# Side-chain requirements of a minibinder against a Streptomyces tail assembly chaperone

The target is a tail assembly chaperone from Streptomyces, and the sequence used here may represent one domain of the protein. Its binding site is largely helical, with aromatic and aliphatic surfaces flanked by acidic side chains.

Target sequence: MATVVSTADYTQKIAEDIPARIGSVSMTARCPKDVVWNELAKRHEAGDTSGSESMLMYLSAAIFGTDNGEKIRAMLDDPDNREVTYTSLGGVIGYLVEKWGPEAQAHFEALQAGTGNRQARRLAAKKTTAKKTAAKQVPRKRAAASRR

Starting design, a minibinder of 72 residues: SMTVRDRIQLARILLRFNRYNYYIQVFRVREAVRSGRISEDEGSRIIRELRRAARRTMRSLRKDLRELEAQQ

Co-folded model of the target and the binder:
């Protein structure tokens, strides 16, 4: 059986995809890549006061996909769609961010406990030699905290 | 159009993405160090700049939040 080598096989998954429903439309929410956040930060620093709606729409398209972002705009603009509002959409996105944030933070903390701390301790040991006051912070409890 | 309450909600969402983005960026730098693509010293320098940028964005968003909350 031939195996296709893919960038997907080498992507470290930091946050899970989440099934969502916006109005009557089912969608898959994907945690945005860093380039999305970089763009959002740029738009925010530009200070456009009308930009809040634009930023929310950009974020929606990044999370749900461009086609679904357009469906969300259509539902927001539909006066007969009482369910999909900026409030309810923001609620869904707020939920997604709450779910993704702890996963990303847990992943970052696991890296610090496993790799970052090892290197920092090697550098500190090289500098101070035996003064391992490690602050009595029992590093093994923190090293074992690769929990979320 | 978005209410003041909706804009507050968005600002809080953006604050959380700012922190999440910082975690991802640091993770990528540390992978580059581990794989040998950059040195430990260069990785540390990049991480300091990433933290500084994340803190600037955080402060800006918190300022927006205070101003929005004053409008309620």

All structures and binding effects described here are inferred by computation, and none is measured.

In the starting design, the binder's first helix supplies most of the interface. Its N-terminal end lies by target S52, E53 and Y86, its middle meets target W37, L59 and V97, and its later turns reach target D34 and F108. The second helix adds contacts with target W37 and H44. Each round introduces substitutions into the parent, the best design up to that point. Substitutions always refer to the binder.

## Round 1. L10Y/L61K

With L10Y/L61K, binding is expected to decrease sharply relative to the parent. In the parent, binder L10 rests against target S52, and binder L61 against target H44. The variant cannot be placed reliably, so its contacts are unknown. Tyrosine may be too long or polar for the first site, or lysine a poor replacement for a hydrophobic contact at the second.

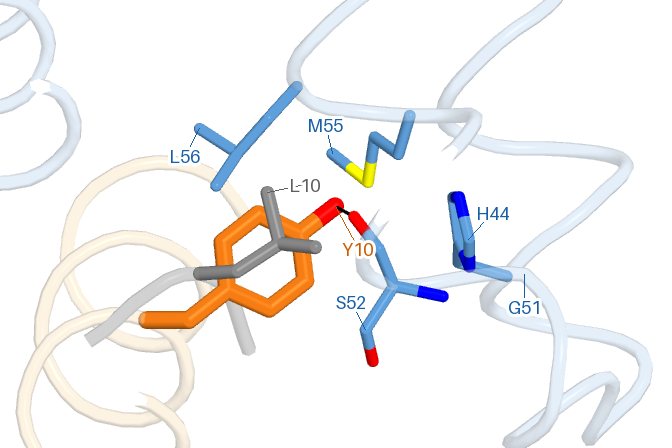
L10Y near target S52, M55 and L56, with the old side chain in gray, the new one in orange and target residues in blue. Throughout, dashed lines are the polar contacts of just the one model drawn; a bond that most other predictions lack is treated as absent in the text.

## Round 2. D6H/F17V

Given D6H/F17V, predicted binding is greatly diminished. The parent's D6 lies against target Y86 and hydrogen bonds to T87, while its F17 sits among target P32, W37, L59 and V97. No dependable complex emerges for the variant. Valine may underfill that hydrophobic pocket, although replacing the aspartate could matter as much.

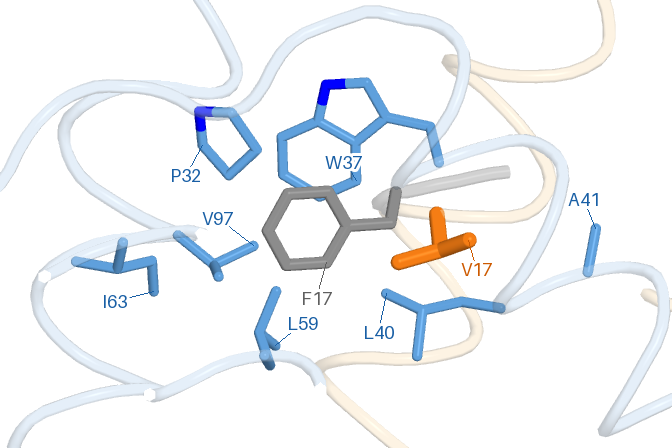
F17V among target P32, W37, L59 and V97.

## Round 3. R7K/N18E/N21E

For binding to the target, R7K/N18E/N21E is predicted to be very harmful. Binder R7 hydrogen bonds to target S52 and the T49 backbone, whereas K7 only grazes S52. Binder E18 loses the asparagine's hydrogen bond to target W37, and binder E21 keeps contact with W37 but not with target D34. The binder shifts and sheds packing elsewhere, possibly because the new carboxylates are repelled by D34.

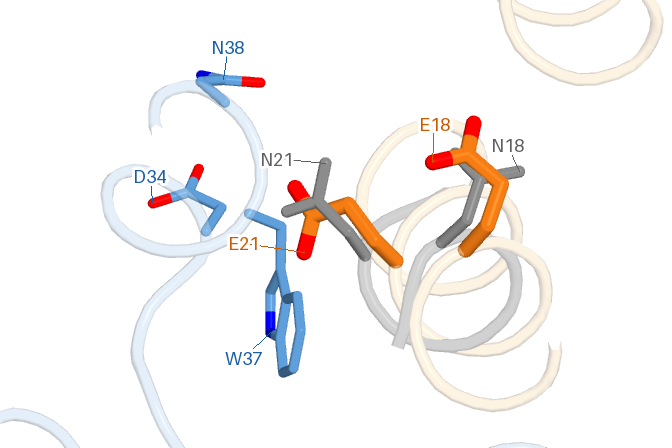
N18E and N21E beside target D34, W37 and N38.

## Round 4. M2Y/Q25Y

The M2Y/Q25Y variant shows reduced binding in the prediction. Binder Y2 still meets target S52, E53 and Y86, but lacks the methionine's contact with target L56 and its backbone hydrogen bond to E53. Binder R7 also lets go of S52. These losses appear to outweigh the gains, which include binder Y25 settling against target D34 and hydrogen bonding to N38, residues the glutamine only brushes.

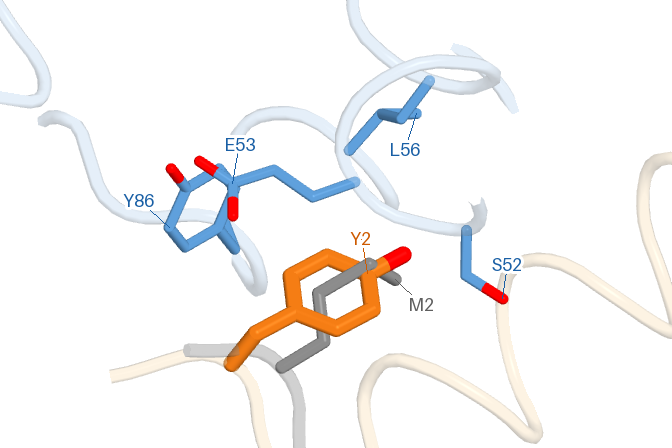
M2Y beside target S52, E53, L56 and Y86.

## Round 5. R28L/E31Y/D64G

Once R28L/E31Y/D64G is introduced, binding is expected to fall far below that of the parent. The substitutions remove the salt bridge from binder R28 to target D34 and the hydrogen bond from binder D64 to target H44. Binder E31 has only marginal contact to lose. The variant's placement is uncertain, but the loss of these polar anchors is a plausible cause, and glycine may also destabilize the second helix.

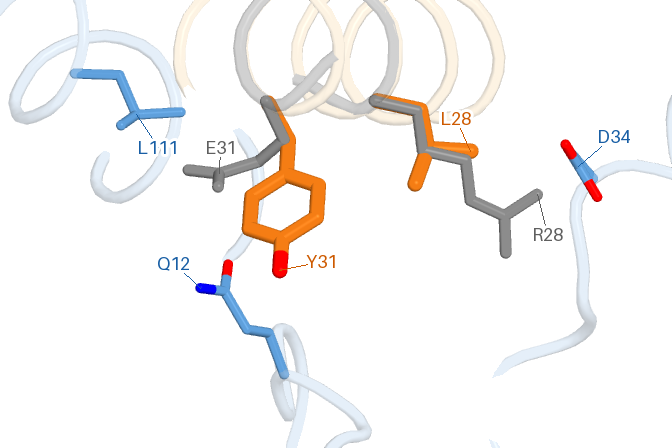
E31Y and R28L, laid onto the parent's pose, with target Q12, D34 and L111.

## Round 6. L14Y/V26D

Given L14Y/V26D, weaker binding is expected. Binder L14 lies against target W37 and M55. The tyrosine leaves W37, reaches target L40, H44 and S50, and hydrogen bonds to the backbone of L40 and A41. Meanwhile, binder M2 and R7 lose their original hydrogen bonds, suggesting that the larger ring is accommodated at a cost. Binder D26 stays against target F108, where a charge is probably less suitable than valine.

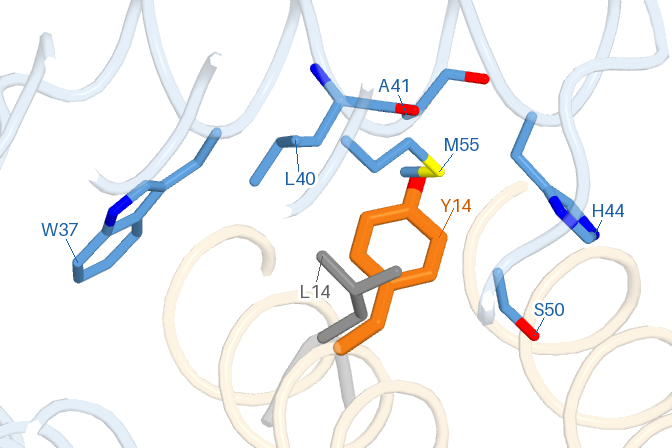
L14Y among target W37, L40, A41, H44 and M55.

## Round 7. M2H/T57Y

M2H/T57Y is predicted to be strongly detrimental to binding. The parent's M2 fits among target S52, E53, L56 and Y86, and its T57 touches target W37. Histidine may copy the flexible methionine poorly, and tyrosine may crowd W37, but the variant yields no reliable structure with which to test either idea.

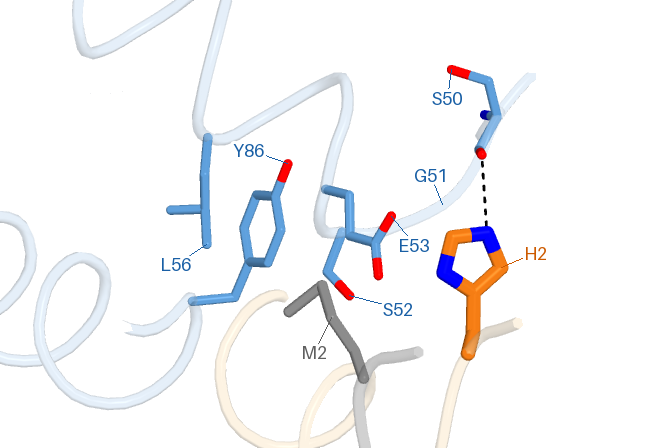
M2H near target S52, E53, L56 and Y86.

## Round 8. Q9T/N21F/L61T

The Q9T/N21F/L61T variant shows much weaker computed binding. In the parent, Q9 covers target G90, N21 meets target D34 and W37, and L61 meets target H44. The new contacts cannot be established. Threonine is shorter and less favorable in helices than either residue it replaces, while phenylalanine may be too bulky beside W37.

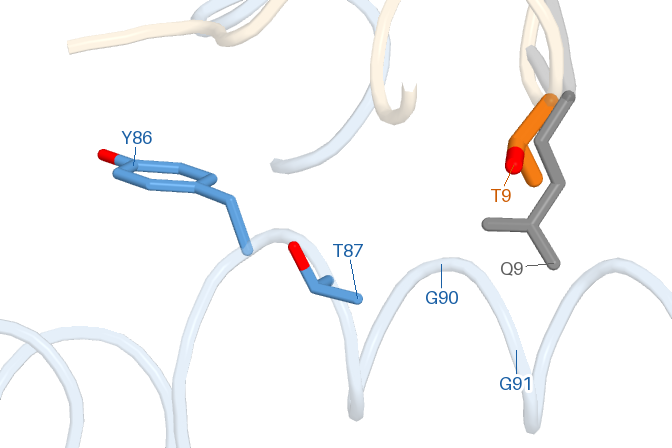
Q9T near target Y86, T87, G90 and G91.

## Round 9. Q9S/E31G

With Q9S/E31G, binding is expected to decrease relative to the parent. Binder Q9 reaches target G90, and binder E31 lightly touches target Q12 and L111, but neither replacement holds a stable contact. Serine is probably too short to reach the helix surface exposed at G90, and the new glycine may loosen the binder's own helix.

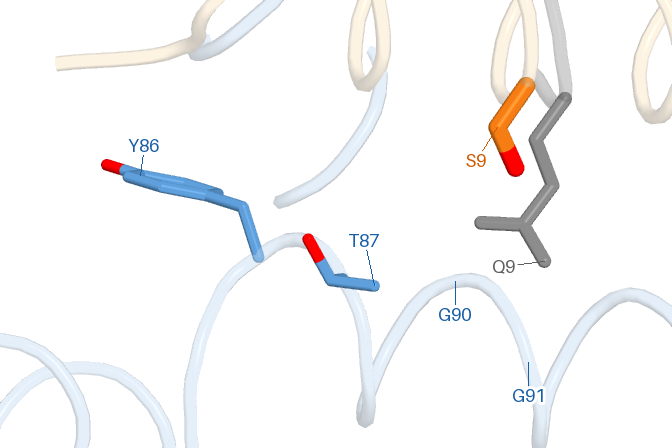
Q9S opposite target T87, G90 and G91.

## Round 10. S1A/R16N/R30Y

Given S1A/R16N/R30Y, predicted binding is essentially unaltered. Binder residue 1 remains peripheral. Binder N16 hydrogen bonds to target E98, giving up the arginine's salt bridge to it and its packing with target V97. Binder Y30, unlike the loosely engaged arginine, lies against target F108, A120 and L123 and hydrogen bonds to the A120 backbone. The gain and loss may cancel, and the starting design remains the parent.

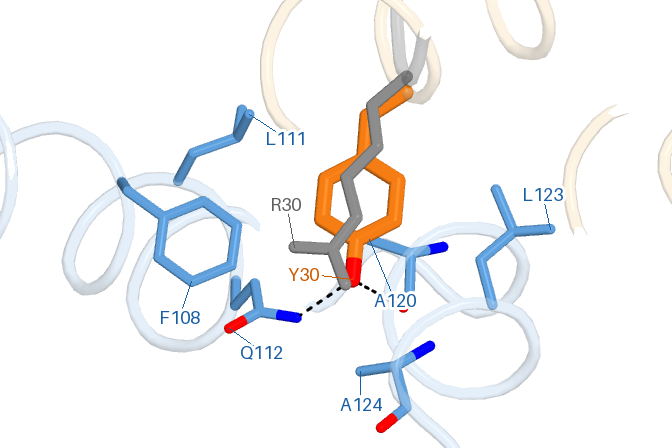
R30Y with target F108, A120 and L123.

## Round 11. D6Y/F17M

For binding to the target, D6Y/F17M is modelled as highly damaging. As in round 2, the binder's hydrogen-bond partner for target T87 is replaced together with the ring beside target W37, and no trustworthy arrangement results. Methionine preserves hydrophobic character, which casts some suspicion on binder position 6, but neither round isolates it.

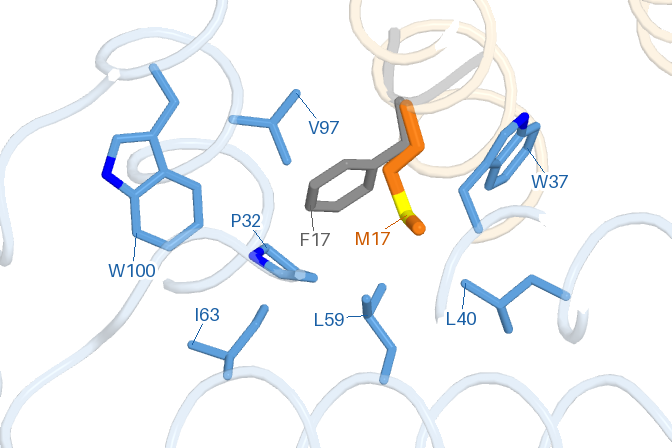
F17M, laid onto the parent's pose, among target P32, W37, L59 and V97.

## Round 12. M2K/V33N

The M2K/V33N variant shows a large loss of predicted binding. Lysine brings a charge to the place where binder M2 meets target L56 and Y86, and nearby target E53 evidently does not rescue the variant. Binder V33 has no persistent target contact, so asparagine might act through helix stability. With the complex poorly defined, both explanations are tentative.

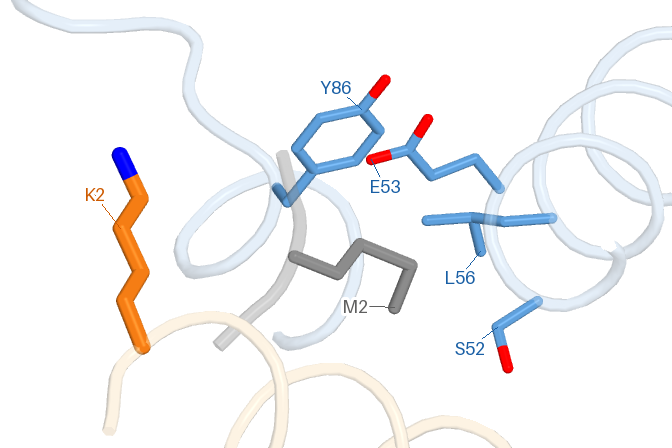
M2K, laid onto the parent's pose, near target S52, E53, L56 and Y86.

## Round 13. Q9E/F17Y/R28K

Once Q9E/F17Y/R28K is introduced, binding is expected to drop steeply. Although each substitution looks conservative, the variant has no convincing placement. Binder Y17 would bring a hydroxyl into the pocket lined by target W37, L59 and V97. Binder E9 adds a charge by target G90, and binder K28 may not reproduce the arginine's salt bridge to target D34.

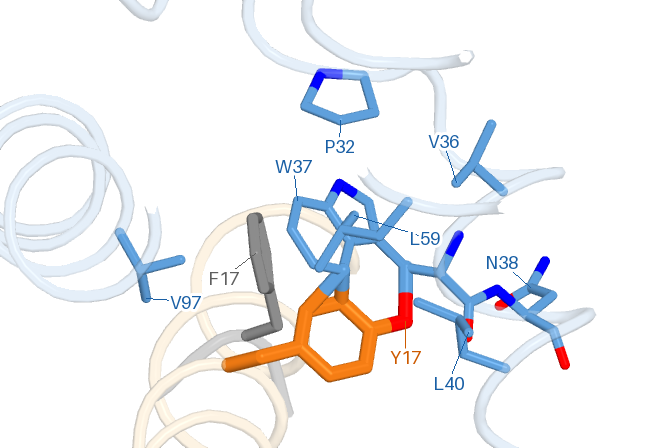
F17Y among target P32, W37, L40, L59 and V97.

## Round 14. L14M/F17L/Y20M

Given L14M/F17L/Y20M, predicted binding is improved, and the variant becomes the parent. Binder M14 keeps target W37 and M55 and adds L40 and H44. Binder L17 retains target W37, L59 and V97 while releasing P32. Binder M20 stays on target C31 and exchanges A104 for W100 and G101.

The gain comes despite the loss of the hydrogen bond from binder N18 to target W37. Aliphatic side chains may conform to this hydrophobic surface better than the original rings, although no single substitution can be credited.

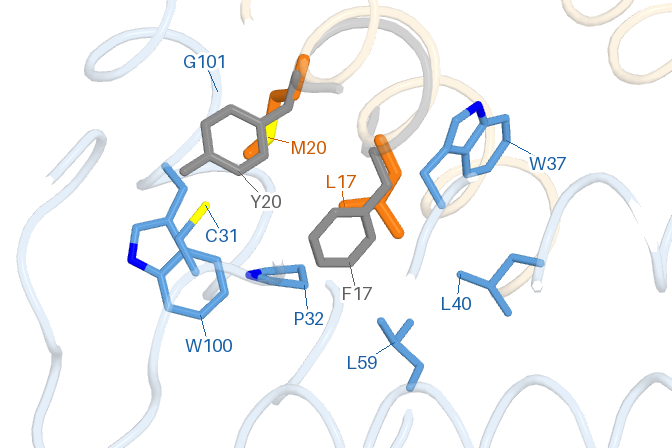
F17L and Y20M with target C31, W37, L59, W100 and G101.

## Round 15. M14L/I24R

M14L/I24R is predicted to benefit binding and is carried forward. The restored binder L14 touches target W37, L40 and M55 but not H44, so the methionine appears dispensable. Binder R24 preserves the isoleucine's contact with target I14, while adding a hydrogen bond to the target P32 backbone and a salt bridge to target D34. Arginine suits this mixed surface, having an aliphatic stem and a charged tip. It is a plausible source of the gain, though it is not tested apart from the reversion.

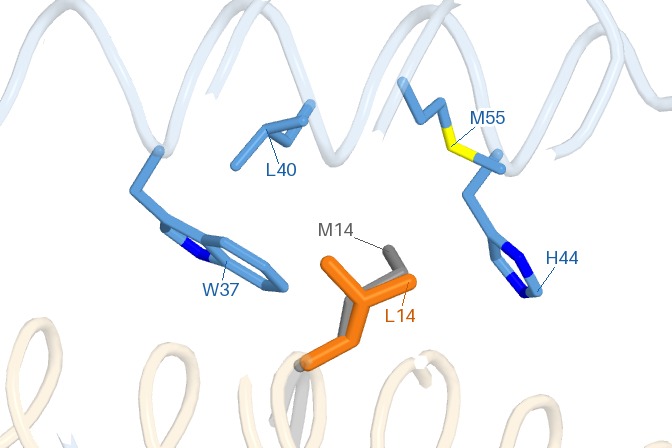
M14L among target W37, L40, H44 and M55.

## Round 16. S1K/Q25K

The S1K/Q25K variant shows about the same computed binding as the parent, which is retained. Binder S1 hydrogen bonds to target E53 in this parent, and K1 does so through its backbone. At binder position 25, a hydrogen bond to target D34 is traded for one to target N38. Neither lysine forms a salt bridge, which may explain why the added charge has little effect.

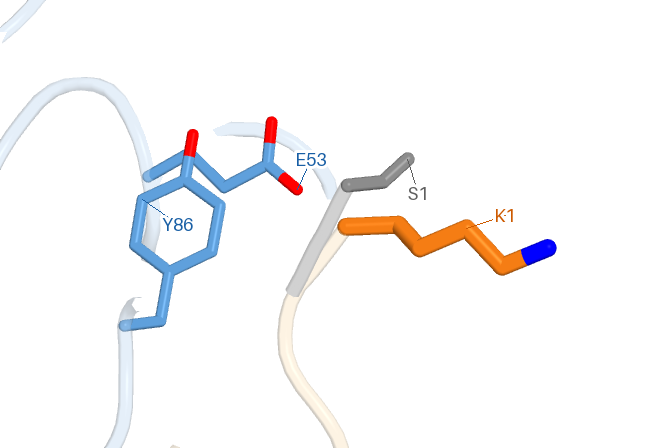
S1K beside target E53 and Y86.

## Round 17. L10F/R34H

With L10F/R34H, binding is expected to increase relative to the parent, and both substitutions are kept. Binder F10 maintains the leucine's contacts with target S52 and M55 and extends to L56. Binder H34 gives up the arginine's faint contact with target T115. Elsewhere, binder Y22 gains target F108, while binder L14 loses M55.

Fuller hydrophobic packing at position 10 is a reasonable, if unisolated, explanation. The contrast with tyrosine in round 1 may reflect its hydroxyl, the accompanying L61K or the different parent.

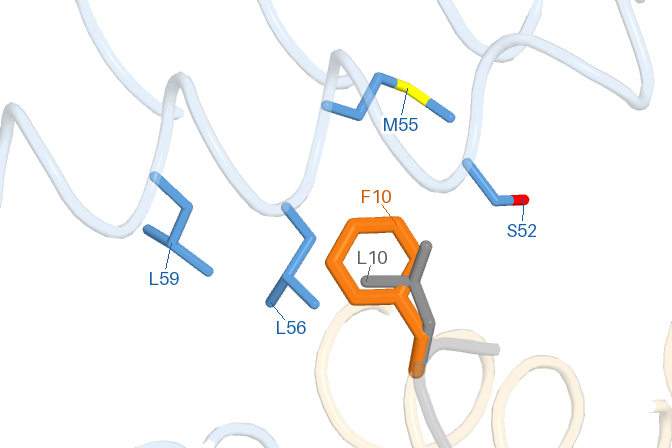
L10F among target S52, M55, L56 and L59.

## The resulting design and what the target favors

The best design overall comes from round 17. It carries L10F/F17L/Y20M/I24R/R34H relative to the starting design, and its predicted binding is far better, with a confidently modelled interface.

Final sequence: SMTVRDRIQFARILLRLNRMNYYRQVFRVREAVHSGRISEDEGSRIIRELRRAARRTMRSLRKDLRELEAQQ

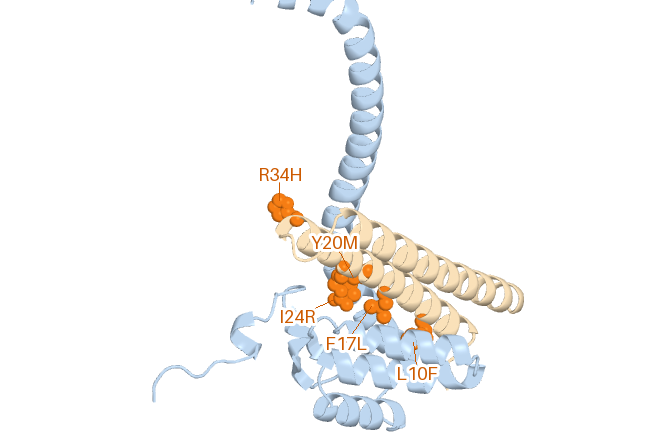
The final complex, with the target in pale blue, the binder in pale orange and side chains that differ from the start as orange spheres.

The predictions favor a continuous hydrophobic face on the binder's first helix. Binder F10 covers target M55 and L56, binder I13 lies over target G90, I93 and G94, and binder L14 and L17 flank target W37. Further along, a flexible M20 on the binder meets target C31 and W100, and the binder's aromatic Y22, Y23 and F27 cover the patch formed by target F108 and L111.

Around this face, they favor polar groups with specific partners. Binder R24 and R28 pair with target D34, binder D6 with target T87, and binder R7 with the target T49 backbone. Binder R16 pairs with target E98, although asparagine is tolerated there alongside S1A/R30Y. The favored designs also keep methionine at binder position 2, glutamine at 9, and the second helix's T57, L61 and D64 against target W37 and H44.

The predictions disfavor variants with tyrosine at binder position 10, 14 or 17, valine or methionine at 17, acidic residues at 18 and 21, or glycine within the helices. Because every round combines substitutions, these cautions apply most firmly to the combinations tried. Overall, the computed results favor closely fitting nonpolar side chains at the center of the site, with the polar anchors at its edge preserved.